Biochemist: The target is a carrier domain-containing protein from Actinomycetes: MSAPQESARDLVATLTAKHLNLGQRELRPDEDLWNLGMTSLTCMGLMLEIEDALDVELPADRLNAETFASVNGIVAAVESVRQGVHGEETPART
The starting binder is a nanobody, numbered sequentially: EVQLVESGGGVVQPGGSLRLSCVASRITDGLLLMAWYRQTPGNQRDWLATIFLGGRTRYADSVKGRFTVSRDNAKNTVYLQMNSLRPEDTALYYCRDSLGEYWGQGTLVTVSS
Where does it sit?

Structural biologist: On a largely helical, hydrophobic patch around the target's Met44 and Met47, flanked by acidic Glu51 and Glu57. All structures and binding outcomes here are computed, not measured.

Biochemist: The binder's Arg58 in CDR2 salt-bridges those glutamates. In CDR3, Leu99 rests on target Ser40, Cys43 and Asn64, and Glu101 grazes Ala65. Could Arg58→Leu + Leu99→Thr + Glu101→Ser boost predicted binding?

Structural biologist: No, it is predicted to reduce binding. No reliable pose emerges; giving up salt bridges and hydrophobic bulk together may cost too much.

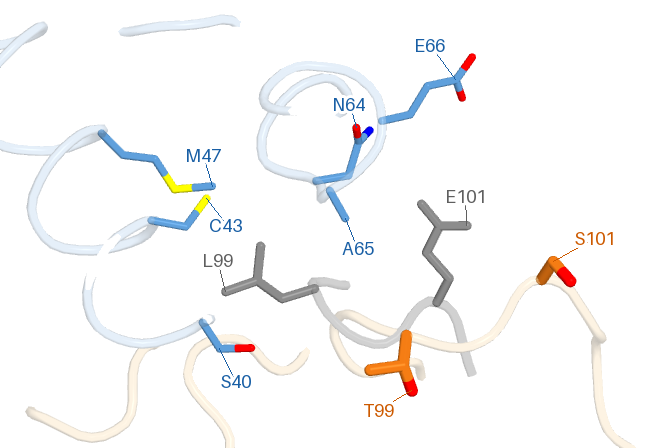
Leu99→Thr + Glu101→Ser on the template's pose near target Ser40, Cys43 and Ala65, with old side chains gray, new ones orange and target residues blue. In every panel, a dashed line is a polar contact in that particular model; only those that persist from model to model count as bonds in the text.

Biochemist: Phe52 in CDR2 covers target Met44 and Leu48, while Ser98 in CDR3 skims Leu63, Asn64 and Ala65. Is Phe52→Leu + Ser98→Tyr worth synthesizing?

Structural biologist: No, it is expected to bind worse. Its placement is uncertain, though tyrosine may be too large for position 98.

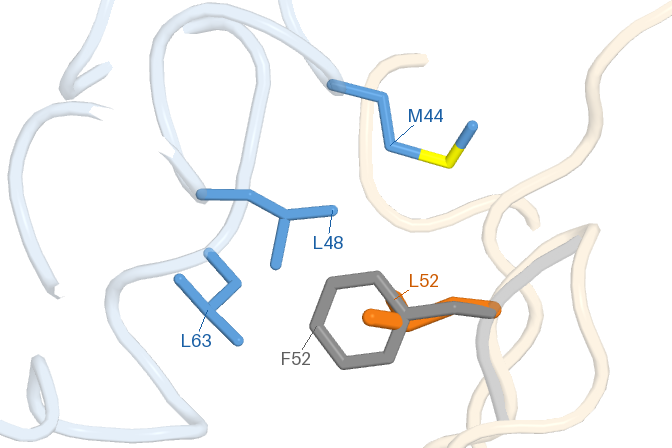
Phe52→Leu on the template's pose, near target Met44, Leu48 and Leu63.

Biochemist: Leu33 in CDR1 contacts target Met47; Gly100 in CDR3 has no steady partner. What do you expect from Leu33→Val + Gly100→Arg?

Structural biologist: Predicted binding improves, so this mutant becomes the template. Val33 meets target Met44 and Arg100 brushes Ser40. These modest contacts don't reveal which swap helps.

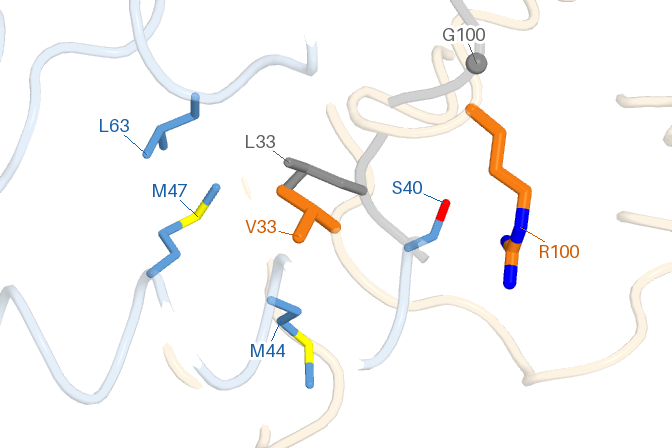
Leu33→Val + Gly100→Arg beside target Ser40, Met44 and Met47.

Biochemist: Leu53 in CDR2 leans on target Met44, while Ser98 and Glu101 lightly touch the region around Ala65. Would Leu53→Ile + Ser98→Arg + Glu101→Arg outcompete the template?

Structural biologist: No, it is predicted to lose badly, with no dependable pose. Two more long, charged side chains may crowd CDR3.

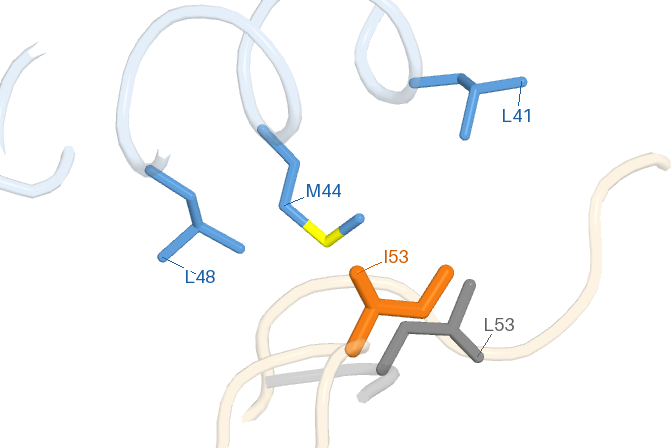
Leu53→Ile on the template's pose, near target Leu41, Met44 and Leu48.

Biochemist: Within CDR2, Phe52 now contacts target Leu48, Leu53 meets Met44, and Arg58 pairs with Glu51 and lies against Glu57. Could Phe52→Leu + Leu53→Ile + Arg58→Leu strengthen predicted binding?

Structural biologist: Yes, it is expected to, and all three carry forward. The pose shifts: Leu52 grazes target Met44 and Leu63, Ile53 holds Met44, and the binder's Leu58 reaches Ala60. Its Arg56 takes over the glutamate contacts and Asp29 gains Leu41, though Leu99 leaves Ser40. Each swap appeared in a losing mutant, so the combination may matter, adding hydrophobic contact while preserving charge pairing.

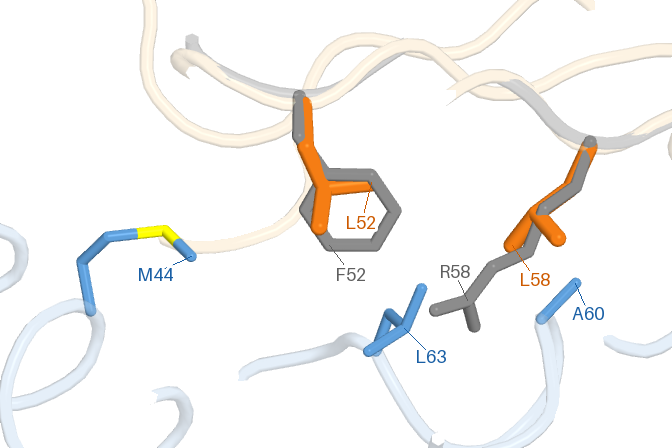
Arg58→Leu + Phe52→Leu near target Met44, Ala60 and Leu63, with the old binder laid onto the new pose.

Biochemist: Ser98 now shares a backbone hydrogen bond with target Ala65, and Arg100 hydrogen-bonds to Ser40. Is Ser98→Thr + Arg100→Thr worth making?

Structural biologist: No, it is predicted to bind far worse, and no pose is trustworthy. Threonine may be too short to replace arginine's hydrogen bond.

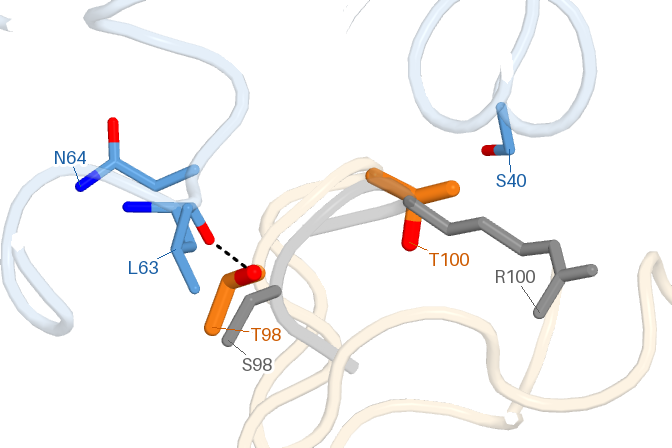
Ser98→Thr + Arg100→Thr near target Ser40, Leu63 and Asn64.

Biochemist: The binder's Arg56 bridges both glutamates, its Leu58 contacts Ala60, and Arg96 in CDR3 just reaches target Thr94. What is the forecast for Arg56→Lys + Leu58→Tyr + Arg96→Pro?

Structural biologist: Computed binding is severely impaired, without a settled pose. Lysine may span two acids less well, and proline could distort the base of CDR3.

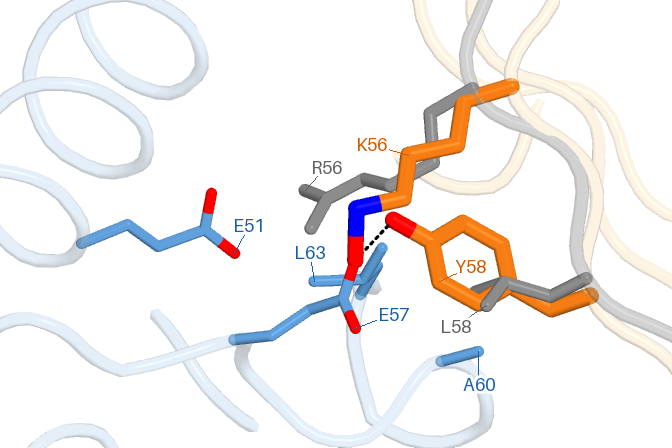
Leu58→Tyr + Arg56→Lys near target Glu51, Glu57 and Ala60.

Biochemist: Ser98 bonds to target Ala65 through its backbone, and Glu101 rests against that alanine. Would Ser98→Asp + Glu101→Asp beat the template?

Structural biologist: No, it is expected to lose by a wide margin. The complex is poorly defined; an extra negative charge may suit this already acidic target badly.

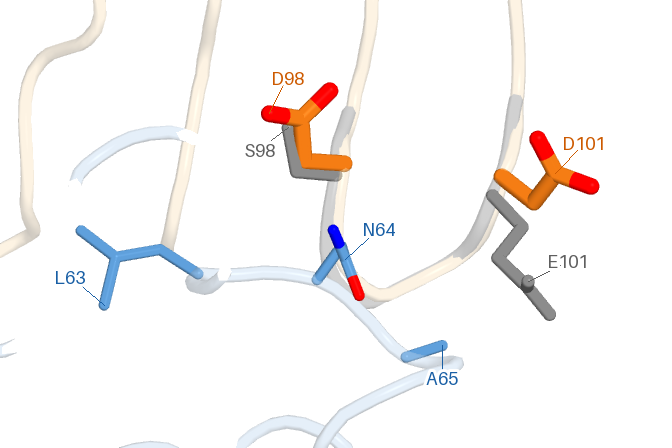
Ser98→Asp + Glu101→Asp near target Leu63, Asn64 and Ala65.

Biochemist: Leu32 in CDR1 covers target Ser40, Leu41 and Met44; Leu99 covers Cys43, Met44 and Asn64. Could Leu32→Met + Leu99→Ile boost modelled binding?

Structural biologist: No, it is predicted to reduce binding sharply, leaving no convincing pose. Both swaps stay hydrophobic, which suggests that shape matters at one or both positions.

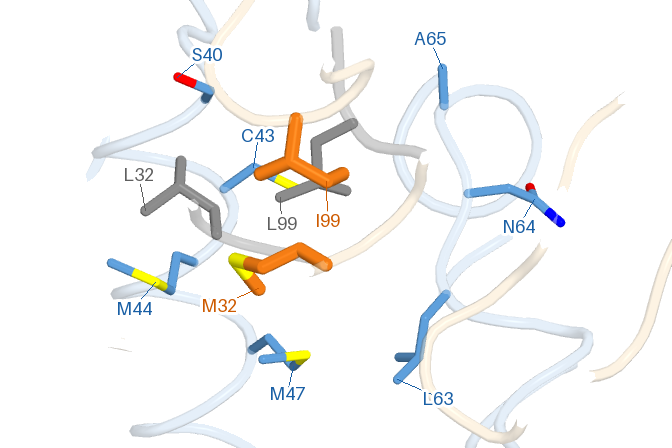
Leu99→Ile + Leu32→Met near target Ser40, Cys43, Met44 and Asn64.

Biochemist: The binder's Leu52 skims target Met44 and Leu63, and its Leu58 sits on Ala60. Does Leu52→Lys + Leu58→Tyr merit synthesis?

Structural biologist: No, it is expected to bind much worse. No clear pose forms. Lysine would bring charge to a greasy surface, and tyrosine may also interfere.

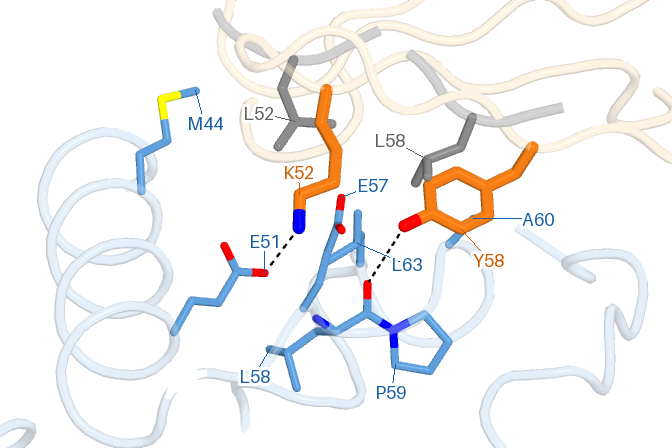
Leu58→Tyr + Leu52→Lys near target Met44, Ala60 and Leu63.

Biochemist: Leu32 lies across target Ser40, Leu41 and Met44, and Ser98 bonds to Ala65's backbone. How should Leu32→Trp + Ser98→Met compare?

Structural biologist: Its predicted binding falls far below the template's, with no reliable placement. Both side chains grow, perhaps beyond the available room.

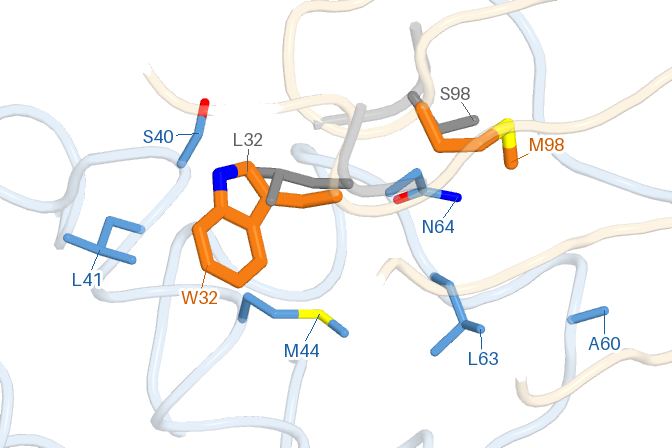
Leu32→Trp + Ser98→Met near target Leu41, Met44 and Asn64.

Biochemist: Arg56 engages target Glu51 and Glu57, and Leu99 engages Cys43, Met44 and Asn64. Would Arg56→Thr + Leu99→Ser outcompete the template?

Structural biologist: No, it is expected to lose heavily, and its pose is unresolved. Small polar residues presumably replace neither the salt bridges nor the packing.

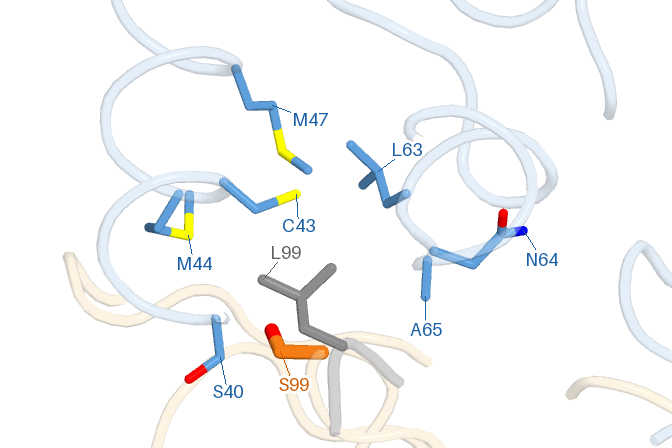
Leu99→Ser on the template's pose, near target Cys43, Met44 and Asn64.

Biochemist: Val33 touches target Met44, and Ser98 has its backbone bond to Ala65. Could Val33→Leu + Ser98→Thr tighten predicted binding?

Structural biologist: Yes, it is expected to, making this the template. The restored Leu33 spans target Met44, Met47 and Leu63, Thr98 settles against Asn64, and Leu99 adds Ser40 and Met47. Leucine's longer reach seems to fill the hydrophobic patch better, though neither swap is isolated. Thr98's presence here also casts suspicion on Arg100→Thr in the earlier pair.

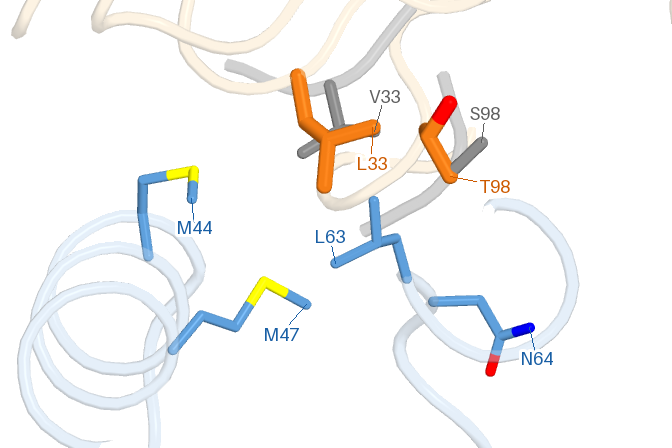
Val33→Leu + Ser98→Thr beside target Met44, Met47, Leu63 and Asn64.

Biochemist: The binder's Leu58 contacts target Ala60, Thr98 contacts Asn64, and Arg100 grazes Ser40. Is Leu58→Arg + Thr98→Ser + Arg100→Asn worth synthesizing?

Structural biologist: No, it is predicted to bind far worse. Arg58 reclaims target Glu51 and Glu57, while Ser98 and Asn100 make only glancing contacts. The pose shifts, separating binder Arg56 from Glu51, Ile53 from Met44 and Asp29 from Leu41. The two CDR2 arginines may compete for one acidic site.

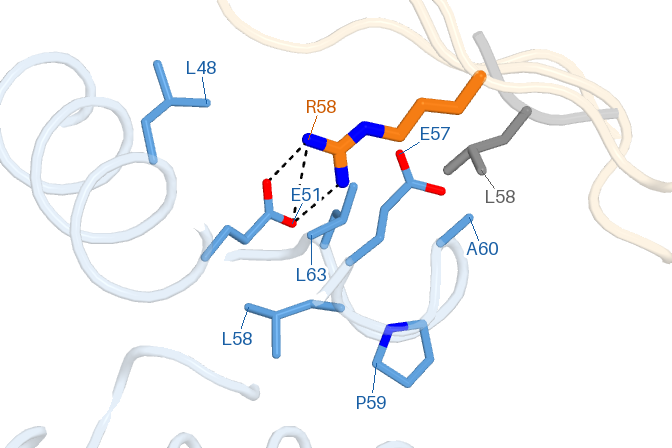
Leu58→Arg near target Glu51, Glu57 and Ala60.

Biochemist: The binder's Leu58 rests on Ala60, and Leu99 spans target Ser40, Cys43, Met44, Met47 and Asn64. What do you expect from Leu58→Tyr + Leu99→Phe?

Structural biologist: Modelled binding is greatly impaired, despite new contacts. Tyr58 hydrogen-bonds to the backbone of the target's own Leu58 and meets Pro59, Ala60 and Leu63. Phe99 trades Met47 for Phe68, and Arg100 presses closer to Ser40. But binder Leu32 and Leu33 lose Met44, and Leu33 loses Met47, so the rings may prop CDR1 away from the methionines.

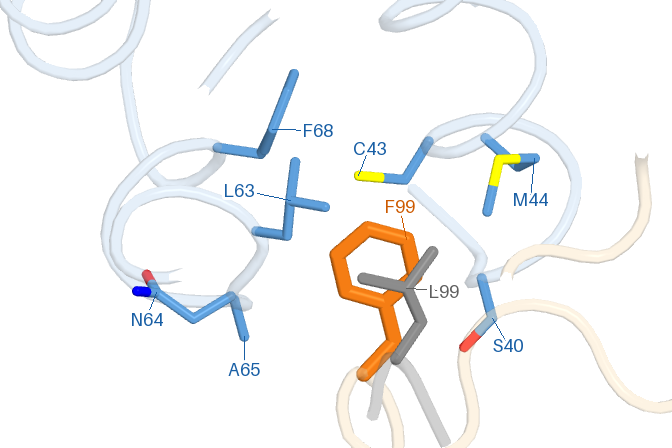
Leu99→Phe near target Cys43, Met44, Asn64 and Phe68.

Biochemist: Leu33 contacts target Met44, Met47 and Leu63, and the binder's Leu58 contacts Ala60. Would Leu33→Gly + Leu58→Ile outcompete the template?

Structural biologist: No, it is predicted to lose badly, with no firm pose. Glycine presumably leaves a hole over the methionines; isoleucine's part is unclear.

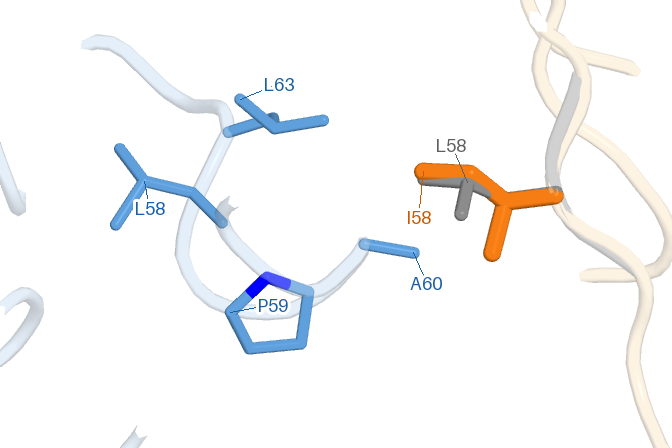
Leu58→Ile on the template's pose, near target Pro59, Ala60 and Leu63.

Biochemist: Which design is best overall?

Structural biologist: The one carrying Phe52→Leu + Leu53→Ile + Arg58→Leu + Ser98→Thr + Gly100→Arg. It has a confidently modelled interface and is predicted to bind far better than the start: EVQLVESGGGVVQPGGSLRLSCVASRITDGLLLMAWYRQTPGNQRDWLATILIGGRTLYADSVKGRFTVSRDNAKNTVYLQMNSLRPEDTALYYCRDTLREYWGQGTLVTVSS

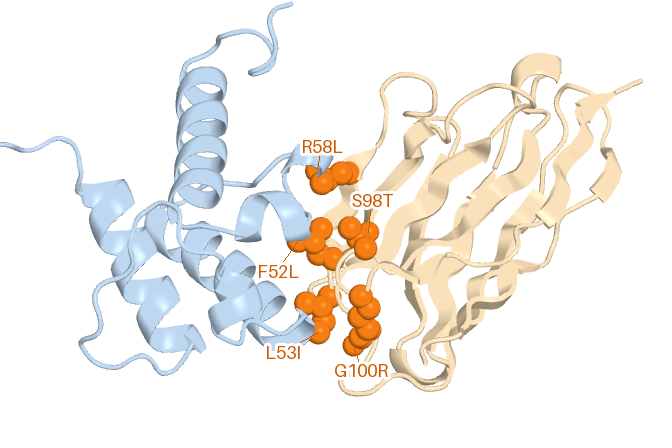
The final complex, with target pale blue, binder pale orange and side chains that differ from the start as orange spheres.

Biochemist: So what does this target want?

Structural biologist: The predictions favor aliphatic side chains around its Met44, Met47 and Leu63, supplied by binder Leu32, Leu33, Leu52, Ile53 and Leu99. They favor one arginine, at binder position 56, facing Glu51 and Glu57, with the binder's Leu58 and framework Trp47 against Ala60. At the edges, binder Asp29 meets Leu41, compact Thr98 fits Asn64, and Arg100 seems worth keeping despite its light contact.

They disfavor bulk or charge at binder position 98, tyrosine at 58, lysine at 52, and replacing Leu32, Arg56 or Leu99. Since every mutant combines swaps, each of these preferences is an inference.